# Editing a minibinder against a GFA family protein

Let's begin with a phenylalanine. It sat on a loop of our target, a GFA family protein from Gammaproteobacteria, in a site it shared with a lysine, a short hydrophobic helix and several glutamates. Facing it was a helical minibinder of 81 residues. Every structure and binding effect here was computed, and would need experiments to confirm it.

The target: MKGKCLCQRVTIEVADNSNFDACHCNKCRRWGSGPFLSIDCGSDVTINGNEHISRYQSSKFAERGFCSYCGTHLFYYFIAAEEYFLSLGIIEADIDFNFNCQIFFDKKPDYYQFADSTQVLTEQEVYESFDLVDNIHNIDDL

The starting binder: GFSPRMLDILSRIEARNAAMDPDDLEARRQVIMQYISLREVYFGPKNVADMPGMDELEKKSKEELIAILEEAIARLRRLMQ

In silico complex, binder last:
Amino acid sequence: MKGKCLCQRVTIEVADNSNFDACHCNKCRRWGSGPFLSIDCGSDVTINGNEHISRYQSSKFAERGFCSYCGTHLFYYFIAAEEYFLSLGIIEADIDFNFNCQIFFDKKPDYYQFADSTQVLTEQEVYESFDLVDNIHNIDDL
Amino acid sequence: GFSPRMLDILSRIEARNAAMDPDDLEARRQVIMQYISLREVYFGPKNVADMPGMDELEKKSKEELIAILEEAIARLRRLMQ
């Protein structure tokens, strides 16, 4: 499947994955004015127009990538593992996406709610489920 | 015991470090951040509070980056003992 920024200067190609999660943490909401909907795309990511990507190190373990021309938010990047979590909103694919999980649910403000019935995980439950935080949707709130 | 995922990530970082062009300073900065990132995720933020971010690393000389990398590796090894 293929993702594009609004101006199309950046394109990103990844293997098909229909599962997406929503992260409600403070950093995600500040970055995009809402939860970050993303797909775990691993390390096997082909980027065209990389010279048009700005990377902001939002913590010592993660970067957030966006198009330097149009501002489209592209991904969260887990530095240790070189793993990309692509914004669902940039993906152009004719597949049935599955809303898999809401993480950092204890950080979700009361002014919105998804109608979908999903598994939810608090920050602590994310840590516990991976026994030392294995999957880095985790935004450091410390 | 350490998680299989942590050990797999560490093995990949070690392989990248061993294969790295010694004159590629950007690659060296990236490997430093991978070690720091792994330590924060698996040992908590207190264990990286005094370590640099990428913006600081961009200002370092080759000799400073070598020393920072050696310290990052040594600190991780001490935590794993």
């Amino acid at each position: 499947m293929k993702g594009k920024c609004l101006c199309q200067r950046v394109t990103i190609e990844v293997a098909d994955n229909s599962n997406f999660d929503a992260c409600h943490c403070n950093k995600c909401r500040r970055w995009g004015s809402g939860p970050f909907l993303s797909i775990d795309c691993g390390s096997d990511v082909t980027i065209n127009g990389n010279e048009h990507i700005s990377r902001y190190q939002s913590s010592k373990f993660a970067e957030r990538g966006f198009c330097s021309y149009c501002g489209t938010h592209l991904f969260y990047y887990f530095i240790a593992a070189e793993e990309y979590f692509l914004s669902l909103g940039i993906i152009e694919a004719d597949i049935d996406f599955n809303f898999n999980c809401q993480i950092f649910f204890d950080k979700k403000p009361d002014y919105y709610q998804f109608a979908d019935s999903t598994q939810v995980l608090t920050e602590q439950e994310v840590y516990e489920s991976f026994d030392l935080v294995d999957n880095i949707h985790n935004i450091d709130d410390l | 015991g350490f998680s299989p995922r942590m050990l797999d990530i560490l093995s990949r970082i070690e392989a990248r470090n061993a294969a790295m062009d010694p004159d590629d300073l950007e690659a060296r900065r990236q490997v430093i951040m991978q070690y720091i990132s792994l330590r924060e995720v698996y040992f908590g933020p207190k264990n990286v509070a005094d370590m640099p971010g990428m913006d600081e690393l961009e200002k370092k000389s080759k000799e400073e980056l070598i020393a920072i990398l050696e310290e990052a590796i040594a600190r991780l090894r001490r935590l794993m003992q």

That phenylalanine was target Phe61. The binder's second helix lay against it and the target stretch from Phe78 to Ala80, while the first helix reached target Glu82 and Glu83.

## Arg12 to Leu and Glu40 to Ala

According to the structural model, Arg12 to Leu with Glu40 to Ala decreased binding. In the first helix, Leu12 rested against target Ala81 and Glu82 but gave up arginine's hydrogen bond to the Ala81 backbone. In the second, Ala40 still touched target Phe61. The lost bond may have mattered, but this mutant couldn't separate the edits.

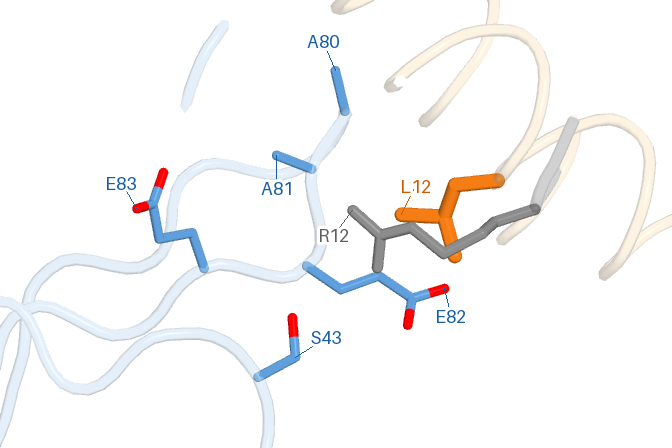
Arg12 to Leu near target Ala81 and Glu82, with the old side chain gray, the new one orange and target residues blue. These views use one predicted model apiece and draw its polar contacts as dashes; some don't hold up in repeat predictions, and the text doesn't count them.

## Arg5 to His

With the starting design as the baseline, Arg5 to His sharply lowered predicted affinity. This first-helix arginine had formed a salt bridge with target Glu83; histidine lay against target Phe130 instead. Binder Arg12 picked up a bridge to Glu83, but that apparently couldn't compensate for a shorter, mostly neutral side chain.

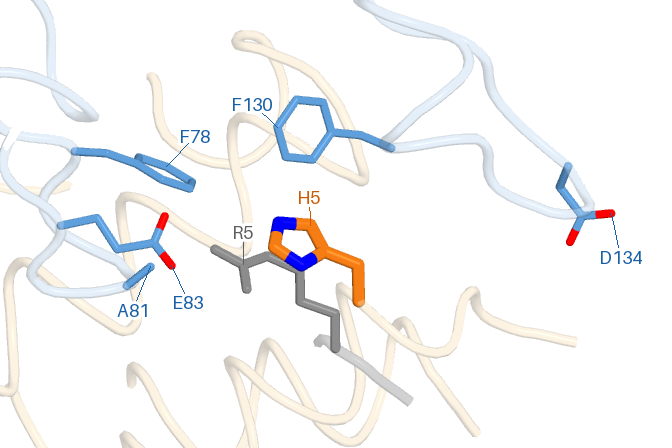
Arg5 to His, with target Glu83 and Phe130.

## Met6 to Phe and Arg39 to Ile

Predicted binding under Met6 to Phe and Arg39 to Ile was improved. Neither position, in the first and second helices respectively, made steady contact with the target before or after, so the contacts didn't explain the gain. Both edits were carried forward in the best design so far.

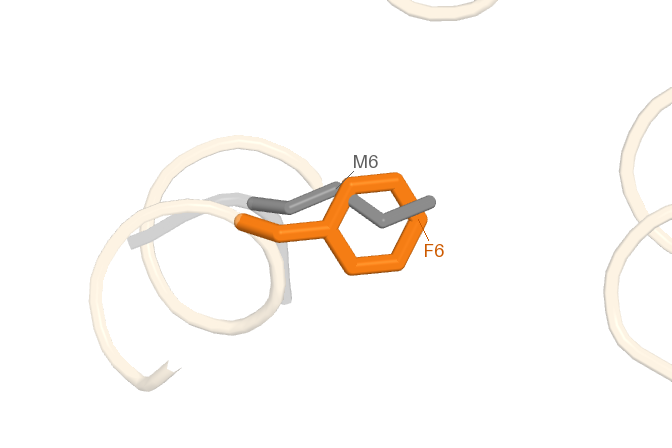
Met6 to Phe, with no target residue close enough to be drawn.

## Glu40 to Val and Tyr42 to Met

Given Glu40 to Val and Tyr42 to Met, computed binding dropped. Both second-helix positions kept their target partners, Phe61 for residue 40 and Leu132 for residue 42. Perhaps the charge or the aromatic ring was missed, or valine suited the helix poorly.

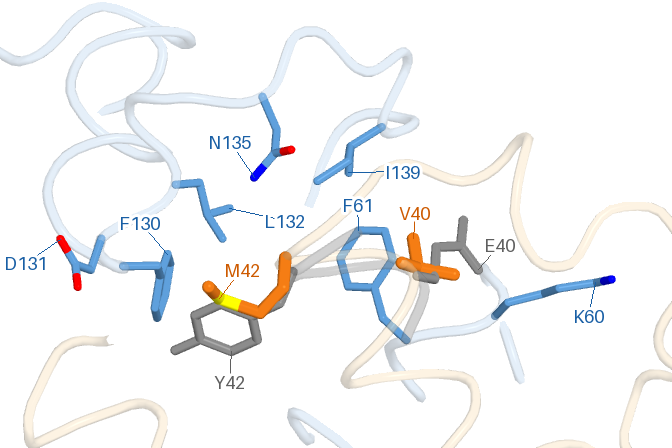
Glu40 to Val and Tyr42 to Met, with target Phe61 and Leu132.

## Gln34 to Leu

In the model, Gln34 to Leu greatly decreased binding. From the second helix, both side chains fitted against target Ile79, Ala80 and Glu82, but only glutamine hydrogen-bonded to Glu82 and the Ala80 backbone. Since the packing partners survived, the amide was probably what this mutant lacked.

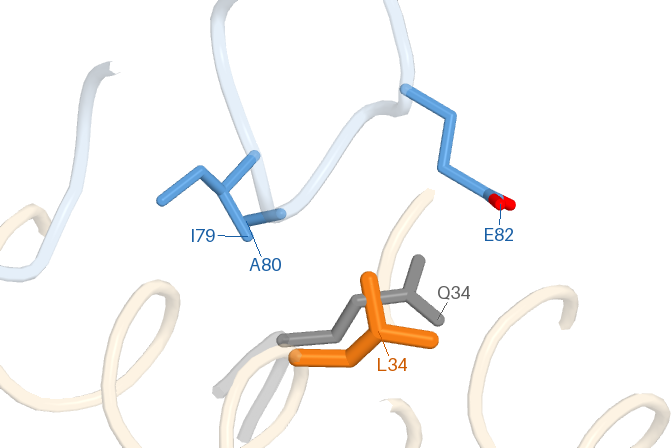
Gln34 to Leu, with target Ile79, Ala80 and Glu82.

## Arg5 to Lys

Against the best design so far, Arg5 to Lys lowered expected affinity. Lysine kept the salt bridge to target Glu83 but lost the contact arginine made in that design with target Phe130. The penalty was milder than histidine's, suggesting that charge did part of the job and arginine's long, flat-ended shape added to it.

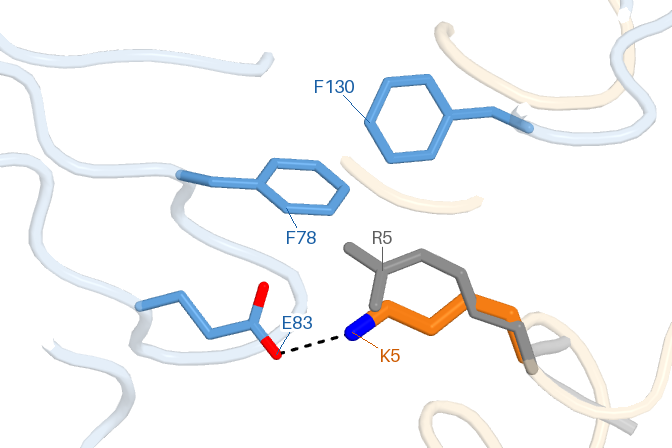
Arg5 to Lys, with target Phe78, Glu83 and Phe130.

## Arg16 to Leu

Modelled binding under Arg16 to Leu was severely impaired. The first-helix arginine had formed a salt bridge with target Glu82, which leucine only grazed. Binder Gln34 also lost its hydrogen bond to Glu82, so arginine may have been holding that glutamate in position.

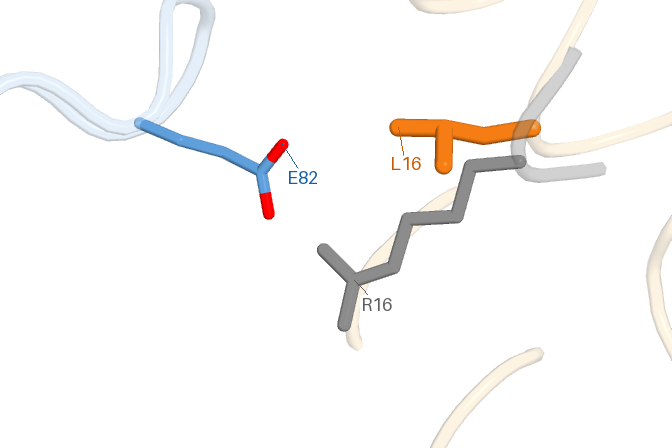
Arg16 to Leu beside target Glu82.

## Pro45 to Leu and Val48 to Gln

With Pro45 to Leu and Val48 to Gln, predicted binding fell. In this binder loop, proline had no steady partner, and leucine merely brushed target His137. Residue 48 kept its bond to target Lys60, made through the binder's backbone. Losing proline's rigidity was one possible cost, though neither edit was tested alone.

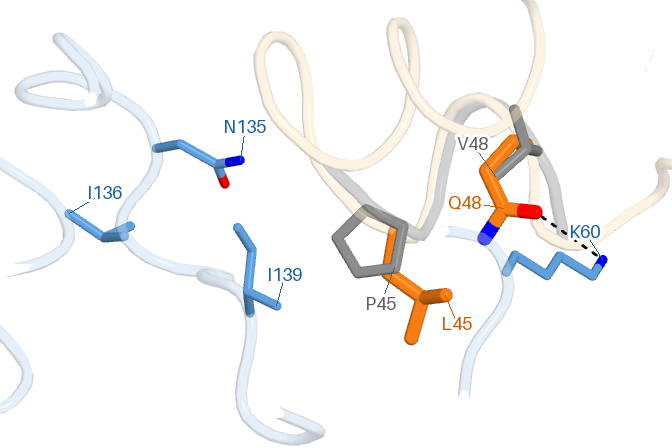
Pro45 to Leu and Val48 to Gln, with target Lys60, Asn135 and Ile136.

## Val41 to Tyr and Tyr42 to Phe

According to the model, Val41 to Tyr with Tyr42 to Phe left binding essentially unaffected. Binder Tyr41 kept target Phe61 and Phe78 and exchanged Leu132 for Tyr127, while binder Phe42 kept target Leu132 and added Asp131. The patch seemed to accommodate more bulk without rewarding it, and the edits weren't kept.

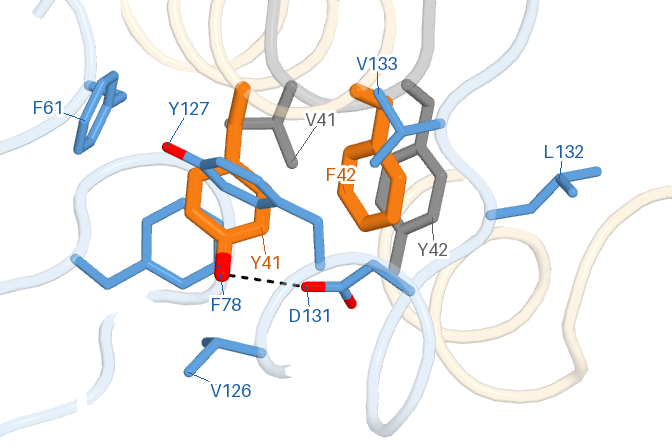
Val41 to Tyr and Tyr42 to Phe, with target Phe61, Phe78, Tyr127 and Leu132.

## Glu40 to Lys

Relative to the best design so far, Glu40 to Lys lowered computed affinity steeply. Glutamate had leaned on target Phe61, whereas lysine couldn't be placed reliably. Repulsion from nearby target Lys60 was plausible, but the uncertain structure left that a guess.

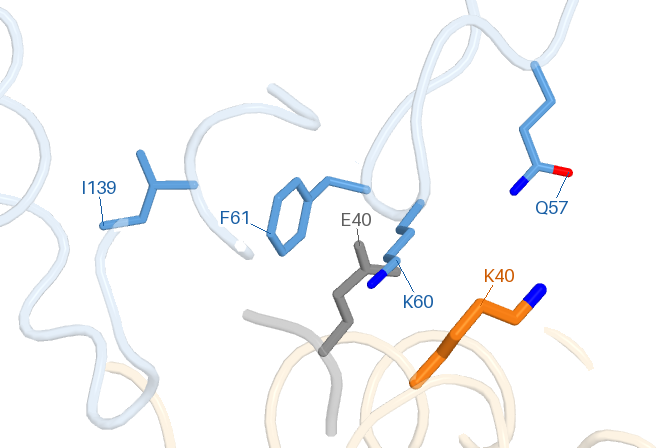
Glu40 to Lys, with target Lys60 and Phe61.

## Met54 to Phe

Predicted binding under Met54 to Phe was improved. This third-helix position kept its backbone hydrogen bond to target Gln57, and the ring now settled against target Glu63. A broad, rigid side chain probably covered that surface better than flexible methionine. This mutant became the best design so far.

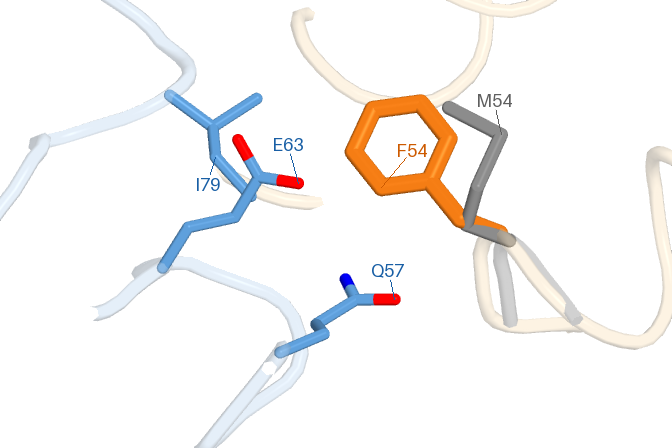
Met54 to Phe, with target Gln57, Glu63 and Ile79.

## Lys46 to Glu

Given Lys46 to Glu, modelled binding stayed about level. Neither side chain engaged the target steadily from this loop position, which may explain why reversing the charge mattered so little. Lysine stayed.

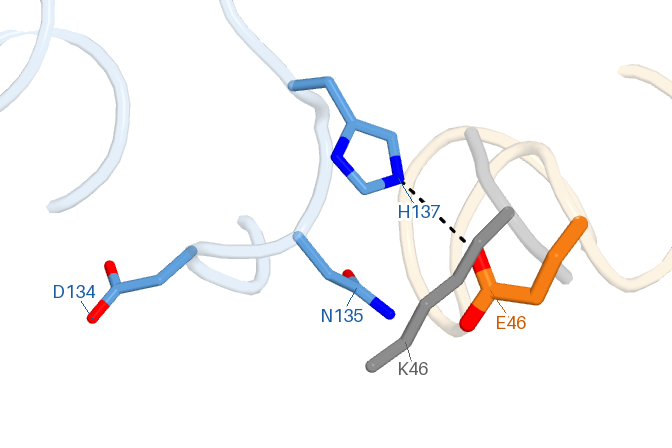
Lys46 to Glu, with target Asp134, Asn135 and His137.

## Glu40 to Asn and Phe54 to Ile

In the structural model, Glu40 to Asn with Phe54 to Ile decreased binding. Binder Asn40 touched target Lys60 as well as Phe61. Binder Ile54 kept its backbone bond but lay against target Gln57 rather than Glu63. Either the missing charge or the missing ring could have been responsible.

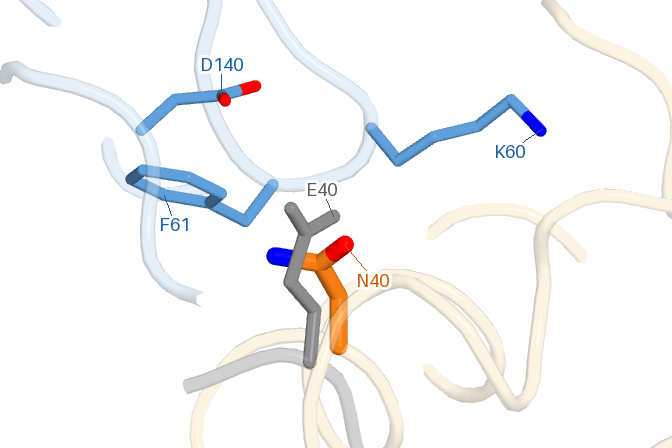
Glu40 to Asn, with target Lys60, Phe61 and Asp140.

## Lys46 to Ile

Compared with the best design so far, Lys46 to Ile greatly lowered predicted affinity. Position 46 still had no steady partner, yet binder Met33 lost target Lys60 and binder Phe54 lost target Glu63. Since glutamate had been tolerated, a branched, hydrophobic residue may have distorted the loop and shifted contacts elsewhere.

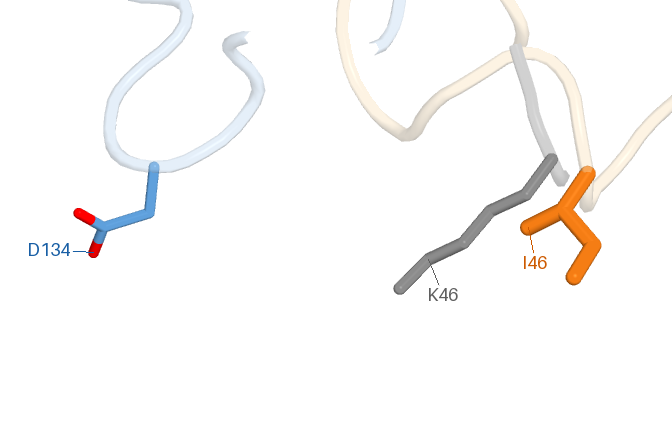
Lys46 to Ile near target Asp134.

## Arg16 to Tyr

Computed binding under Arg16 to Tyr was badly impaired. Tyrosine made no lasting target contact, and both the salt bridge and binder Gln34's hydrogen bond to target Glu82 disappeared. We saw the same losses with leucine, which strengthened the case for a long, positive side chain here.

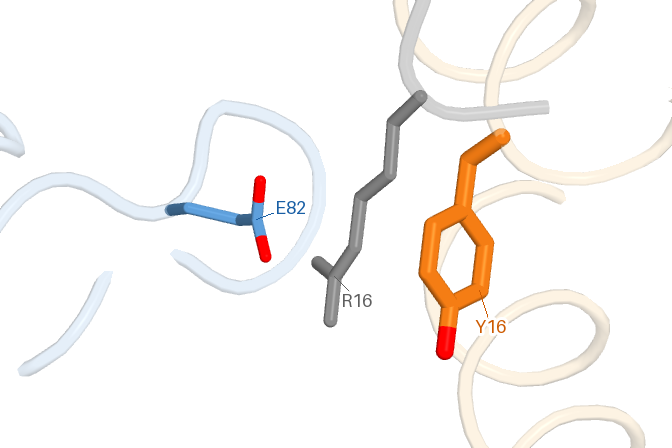
Arg16 to Tyr beside target Glu82.

## Gln34 to Asn

With Gln34 to Asn, expected binding dropped. The shorter amide still bonded to target Glu82, but switched its backbone partner from target Ala80 to Ile79 and lost glutamine's packing. This mutant suffered less than the leucine one, suggesting that hydrogen bonding mattered most and reach also counted.

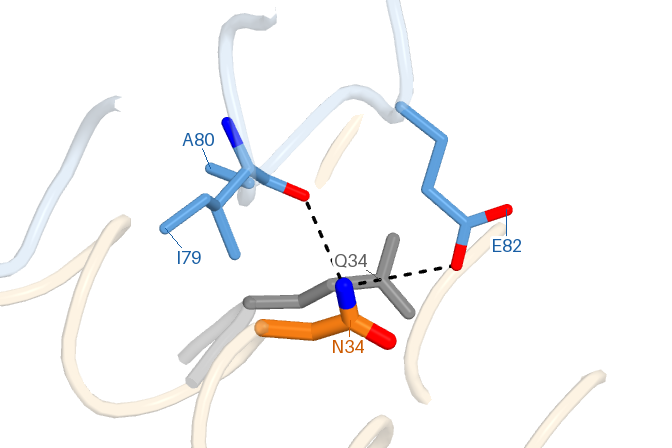
Gln34 to Asn, with target Ile79, Ala80 and Glu82.

## What this target wants from a binder

The best design overall carried Met6 to Phe, Arg39 to Ile and Met54 to Phe. It was predicted to bind far better than the start, and its interface was modelled with confidence.

Its sequence: GFSPRFLDILSRIEARNAAMDPDDLEARRQVIMQYISLIEVYFGPKNVADMPGFDELEKKSKEELIAILEEAIARLRRLMQ

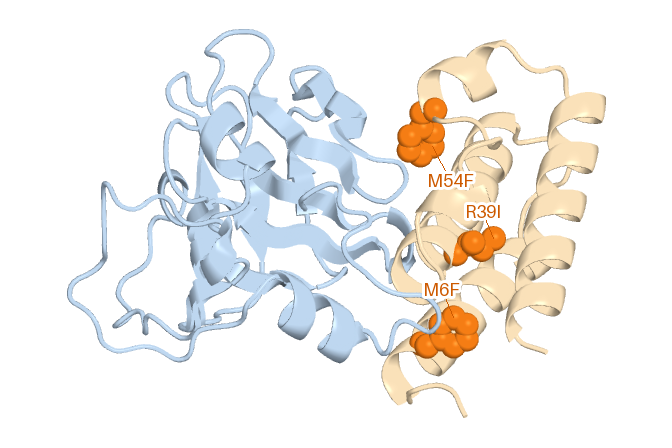
The final complex, with the target pale blue, the binder pale orange and side chains that differ from the start as orange spheres.

So what should we take away? The predictions favored arginines at binder positions 5 and 16, facing target Glu83 and Glu82, and glutamine at 34, long enough both to pack and to hydrogen-bond around target Ala80 and Glu82. They favored keeping glutamate at 40 beside target Phe61, and placing phenylalanine at 54 against target Glu63. Binder positions 41 and 42 covered the target's hydrophobic patch and accepted an aromatic pair. Binder Phe6 and Ile39 helped together, for reasons the contacts didn't reveal.

The predictions argued most strongly against removing the positive charge at binder position 5 or 16, replacing the amide at 34 with a hydrocarbon, putting lysine at 40, or putting isoleucine at loop position 46, where either charge was tolerated.